# Nanobody design against an Alcaligenaceae HTH luxR-type domain-containing protein

Target sequence: MPEQTSLELIRKTSNSPLTSRQTQCLYWASIGKTSREMGQILTISESTANYHVREACTKLGVHSRQAGIVKAMSAGYLPHYNSKITD

Starting nanobody, numbered sequentially like the target: QVQLQESGGGLVQAGGSLRLSCKASGIILSRYLTTWYRQAPGKERELVALINRKGLAYTVDSVKGRFTISRDNVQNTVYLEMNNLKPEDTAVYYCNADSDKLGVEYWGQGTQVTVSS

Co-folded model of the target and the binder:
Amino acid sequence: MPEQTSLELIRKTSNSPLTSRQTQCLYWASIGKTSREMGQILTISESTANYHVREACTKLGVHSRQAGIVKAMSAGYLPHYNSKITD
Amino acid sequence: QVQLQESGGGLVQAGGSLRLSCKASGIILSRYLTTWYRQAPGKERELVALINRKGLAYTVDSVKGRFTISRDNVQNTVYLEMNNLKPEDTAVYYCNADSDKLGVEYWGQGTQVTVSS
């Protein structure tokens, strides 16, 4: 319980409900990457990238990738510094 | 026992440079996706840069051209070179090692970076 508890306490300082992988998948999707491209960036399969996006959307209470991206951006869960439309 | 140890933070004036290190023990970093995140007071943790298992590096647009992530497989260490630092870069910087294949994730304790104007 000691080390895992300490790491979980560090994570608890974040208001985001998303895991690190869910955050990364939505971030890359927000700048136009496909699930295949996300897989290449993250060294995971396309289907795993899709899974992370779906799980993130469930946590955010939405039912589409685009809605998940918009909700995560507006809540400040993604690096919103890259909000340029042409990214 | 797996441990990620960040170091290299500190106080620096705007325009300055720092090099952060994330040294791992108990795992081999080249088998993991290694990511630098940062969290400023009162803000959500955000992605900064990552280096994947193939050694390819990616950075977010806000730090592109200023920050460079790299990995030294002999030292089992990932670095974040931060140049032309700005006050908005002030945050605690965290190292994360993540393996979807193994279903595990590890975090370091964080290192404070403070950029004064």

All structures and binding effects described here were computed, not measured.

## T35R, D98G and D100Y

The mutant combining T35R, D98G and D100Y ranked far lower than the starting nanobody. Binder T35, in CDR1, had hydrogen-bonded to target Q24. In CDR3, D98 and D100 had formed salt bridges with target R21, and D100 had also hydrogen-bonded to target H52. The mutant could not be placed reliably. Removing both negative charges was a plausible cause, though no swap was isolated.

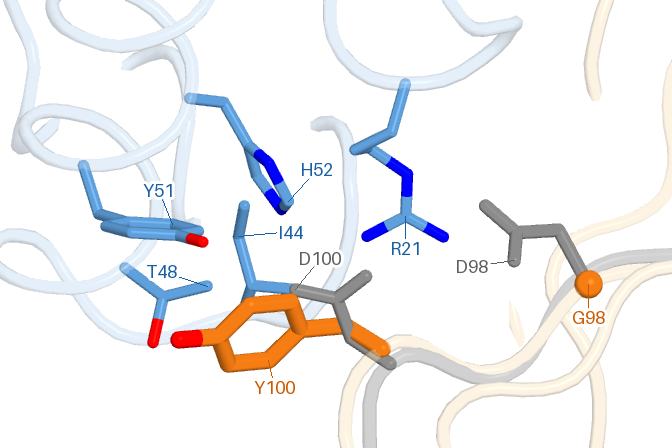
D100Y and D98G overlaid on the earlier pose near target R21 and H52, with old side chains gray, new ones orange and target residues blue. Only one of the repeated predictions is pictured each time, with dashes for its possible hydrogen bonds; a bond that most other predictions lack is treated as absent in the text.

## R53L and S99N

Together, R53L and S99N were predicted to improve binding, and this mutant became the working design. In CDR2, leucine still lay against target T43 and hydrogen-bonded to it through the backbone, but arginine's side-chain bonding was gone. CDR3 position 99 only grazed target R21 before and after. Binder N52 lost contact with target T43, as did binder W107 with target R11. The contacts did not explain the gain.

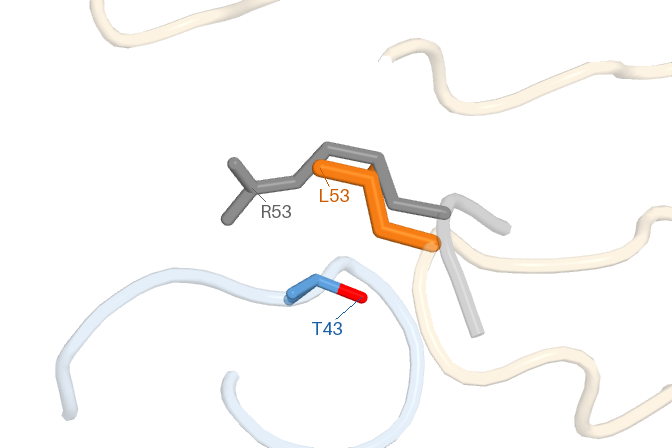
R53L beside target T43.

## Y58W and N99Q

With Y58W and N99Q, the modelled interaction got weaker. Tryptophan rested against target W28 and I41, as the CDR2 tyrosine had, and glutamine remained at the fringe of target R21. Both side chains grew without finding new partners, leaving the cause unclear.

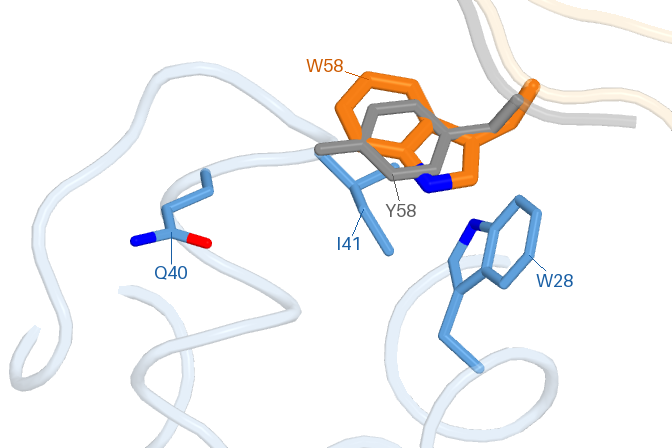
Y58W with target W28, Q40 and I41.

## L53D

L53D alone scored below the working design. Aspartate kept contact with target T43 and hydrogen-bonded to it with its side chain. That bond may not have repaid the cost of drawing a charged group out of water, whereas leucine could cover the threonine's methyl group cheaply.

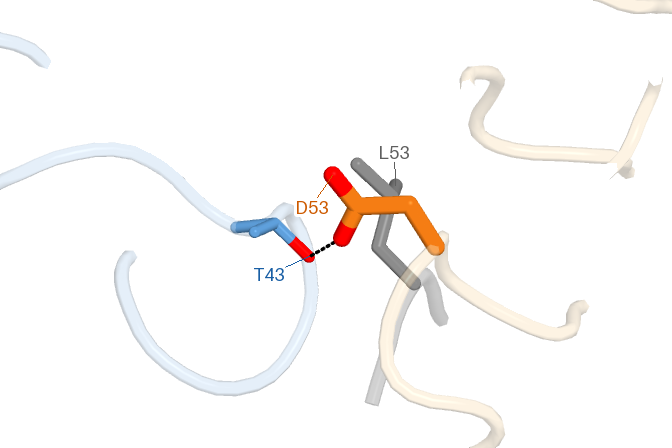
L53D beside target T43.

## D100T

The single swap D100T was predicted to be very harmful. Aspartate had paired with target R21, hydrogen-bonded to target H52 and touched target I44. With threonine, no dependable binding arrangement emerged. A neutral, branched side chain could not replace the salt bridge, suggesting that charge mattered here.

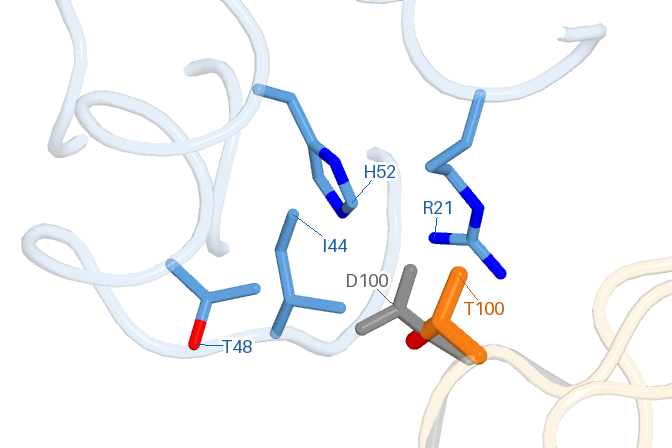
D100T overlaid on the earlier pose, with target R21, I44, T48 and H52.

## T35Q

T35Q ranked far lower than the working design. Glutamine hydrogen-bonded to target Q24 just as threonine had, but the nanobody shifted on the target. The longer side chain probably kept that bond at the expense of the fit elsewhere.

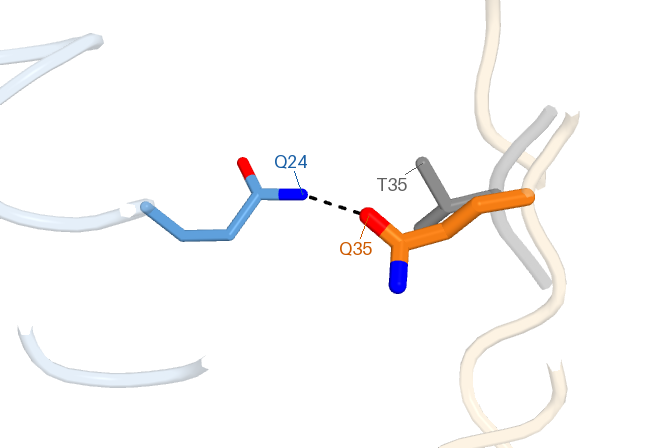
T35Q facing target Q24.

## N52Q

Predicted binding was severely impaired by N52Q. The CDR2 asparagine had hydrogen-bonded to the backbone of target Q40 and I41, and the mutant's position on the target was uncertain. Glutamine carried the same amide one carbon farther out. Since backbone partners have little freedom to adjust, exact length was probably important.

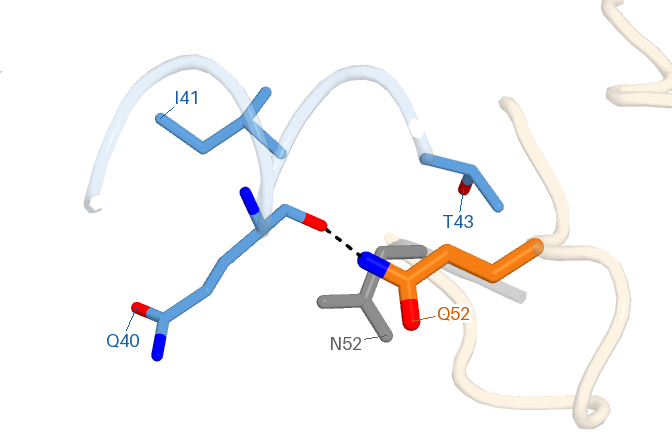
N52Q near target Q40, I41 and T43.

## L33Q, N99Y and D100V

The mutant carrying L33Q, N99Y and D100V scored far below the working design. It had no convincing placement. The swaps made CDR1's hydrophobic contact with target L42 polar, added a ring at the edge of target R21, and removed the acid that had engaged target R21 and H52. That last change echoed D100T, but the others could also have contributed.

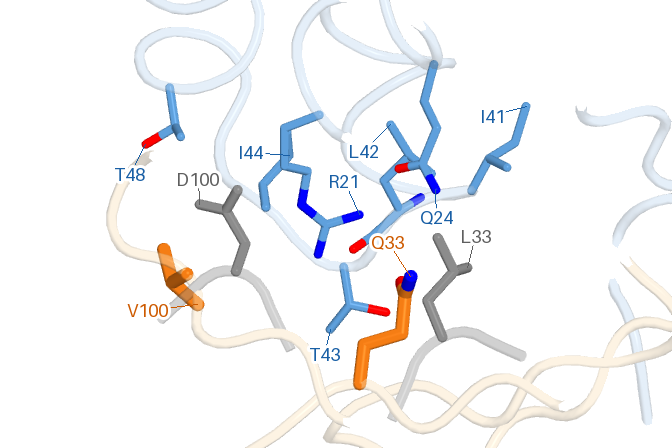
D100V and L33Q with nearby target residues, including R21, L42 and I44.

## D100E

D100E was predicted to be helpful and was carried into the working design. Glutamate kept the salt bridge to target R21, the hydrogen bond to H52 and the contact with I44, while also reaching target T48. The nanobody shifted, and framework E46 lost contact with target H80. The extra carbon apparently let the same charge fit this site better.

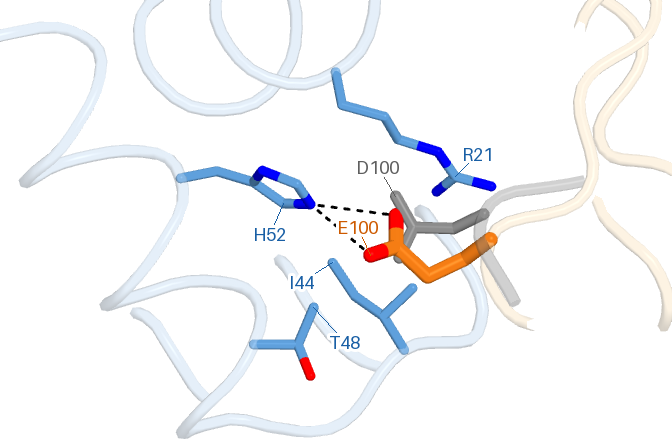
D100E among target R21, I44, T48 and H52.

## N52W and T59V

Combining N52W with T59V made the modelled interaction much weaker. No reliable complex was obtained. A bulky ring replaced the amide that had bonded to the backbone of target Q40 and I41, whereas binder T59 had only brushed target W28. Given the N52Q result, position 52 was the likelier cause.

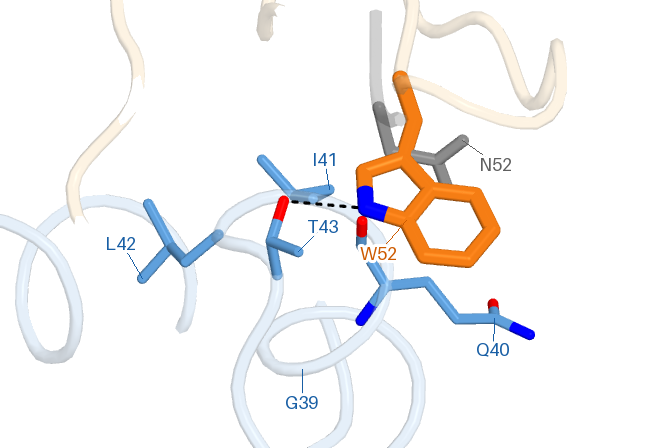
N52W beside the target stretch from G39 to T43.

## L33K and Y58W

L33K with Y58W ranked far lower. Lysine put a charge where leucine had met hydrophobic target L42, and tryptophan enlarged the ring over target W28 and I41. The mutant could not be positioned with confidence. Y58W had earlier been compatible with a defined complex, so suspicion fell on the lysine, although it was not tested alone.

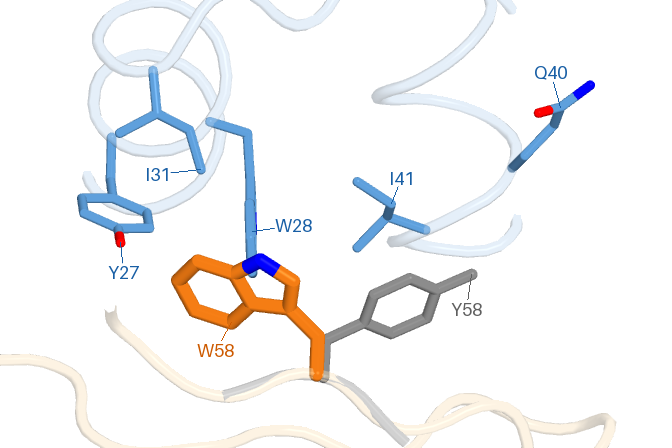
Y58W overlaid on the earlier pose, near target Y27, W28 and I41.

## L53Y and E100L

The pair L53Y and E100L was predicted to impair binding greatly. Where the mutant would sit was unclear. Tyrosine added bulk beside target T43, while leucine at position 100 could form neither the salt bridge to target R21 nor the hydrogen bond to H52. Losing the acid may have been enough to account for the drop.

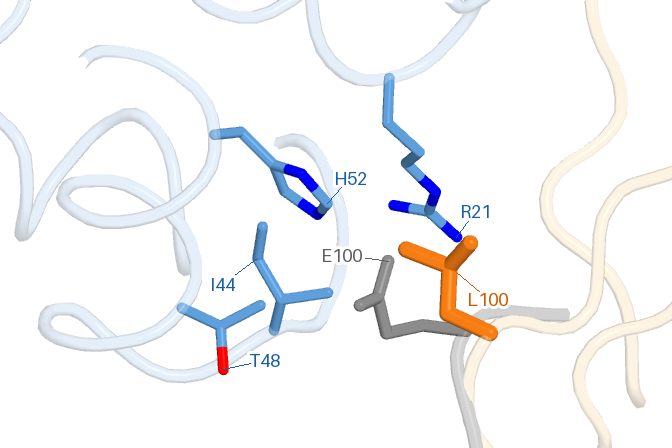
E100L overlaid on the earlier pose, with target R21, I44, T48 and H52.

## I28T, L56D and G103N

The mutant with I28T, L56D and G103N scored above the working design and replaced it. Binder positions 28 and 56 became more polar but had no lasting target contact before or after. In CDR3, N103 hydrogen-bonded to target R21, which glycine had not engaged. Framework Q39 also came to rest against target I10 and bonded to its backbone. These new contacts offered a plausible explanation, but the swaps' contributions could not be separated.

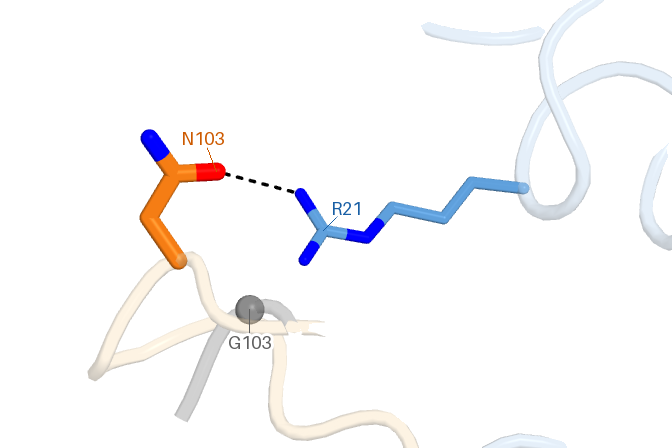
G103N next to target R21.

## L53D and Y58F

L53D and Y58F together were predicted to be harmful. Aspartate again hydrogen-bonded to target T43, and phenylalanine preserved the ring contacts with target W28 and I41. Binder Q39 lost its hold on target I10. Because L53D had already ranked lower alone, this said little about the value of the tyrosine's hydroxyl.

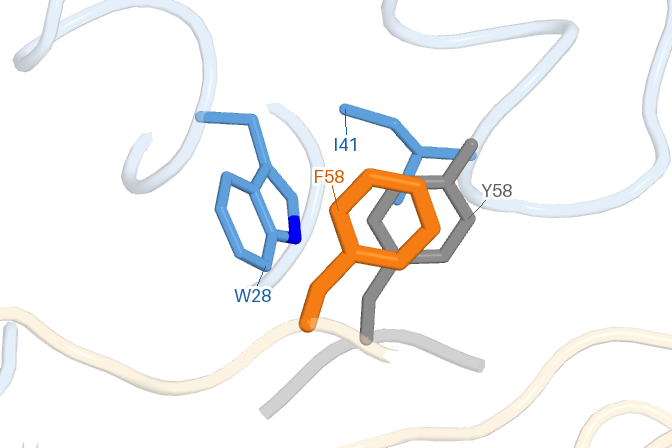
Y58F against target W28 and I41.

## E100V

On its own, E100V scored far below the working design. Valine still touched target R21 and I44, but the salt bridge, the H52 hydrogen bond and the T48 contact disappeared. Binder N99 lost a backbone bond to target R21, binder Q39 moved from target I10 to T13, and binder W107 met target I10. Nonpolar contact was apparently no substitute for the acid.

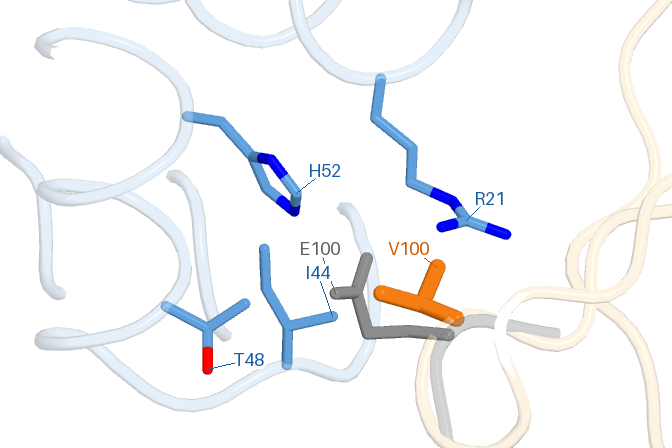
E100V with target R21, I44, T48 and H52, the old binder overlaid on the new pose.

## L53F and N103E

The modelled interaction got weaker with L53F and N103E. Phenylalanine lay against target T43, with a backbone hydrogen bond to it. Despite its complementary charge, E103 made no steady contact, forfeiting asparagine's bond to target R21. Binder L47 gained contact with target Q24, while binder Q39 lost its bond to target I10. With D98 and E100 already at R21, another acid may have been repelled, though L53F could have shared the blame.

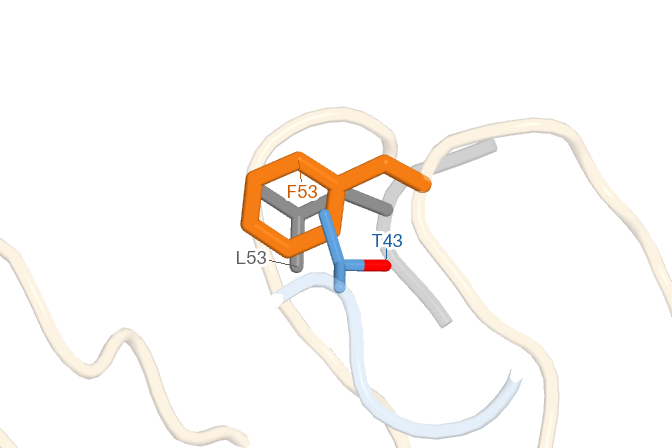
L53F beside target T43.

## The final design and what the target wants

The best design was the one produced by I28T, L56D and G103N, which also carried R53L, S99N and D100E. It ranked far higher than the starting nanobody, and its interface was predicted with confidence.

Final sequence: QVQLQESGGGLVQAGGSLRLSCKASGITLSRYLTTWYRQAPGKERELVALINLKGDAYTVDSVKGRFTISRDNVQNTVYLEMNNLKPEDTAVYYCNADNEKLNVEYWGQGTQVTVSS

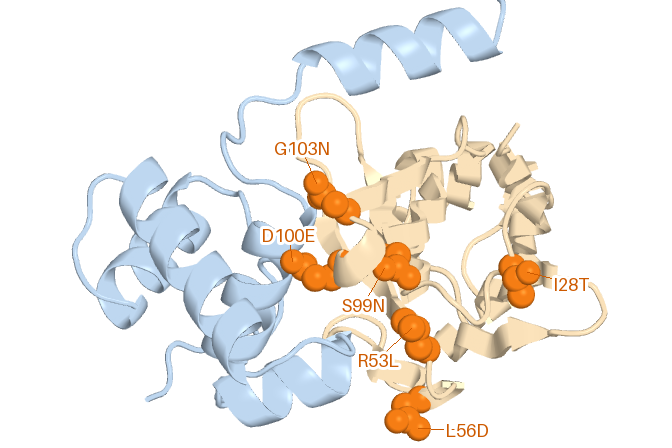
The final complex, with the target pale blue, the binder pale orange and side chains that differ from the start shown as orange spheres.

The predictions favored, above all, an acid at binder position 100 to engage target R21 and H52, with glutamate preferred over aspartate. Every mutant with a neutral residue there ranked far lower. Binder D98, N103 and the backbone of N99 completed the polar network around target R21.

They also favored short polar side chains where spacing seemed tight: binder T35 for target Q24, and N52 for the backbone of target Q40 and I41. Lengthening either to glutamine was very costly.

Hydrophobic contacts came from binder L33 at target L42, L53 at T43, L50 and Y58 at W28 and I41, and L47 and V60 at Y27. Framework residues such as Q39 and E44 extended the interface to target I10, S14 and N15, but were never varied.

The predictions argued most clearly against losing the charge at binder position 100, enlarging 35 or 52, and placing aspartate at 53. Polar or charged residues at 33, tryptophan at 58 and glutamate at 103 also looked unfavorable, although each was tried only alongside other swaps.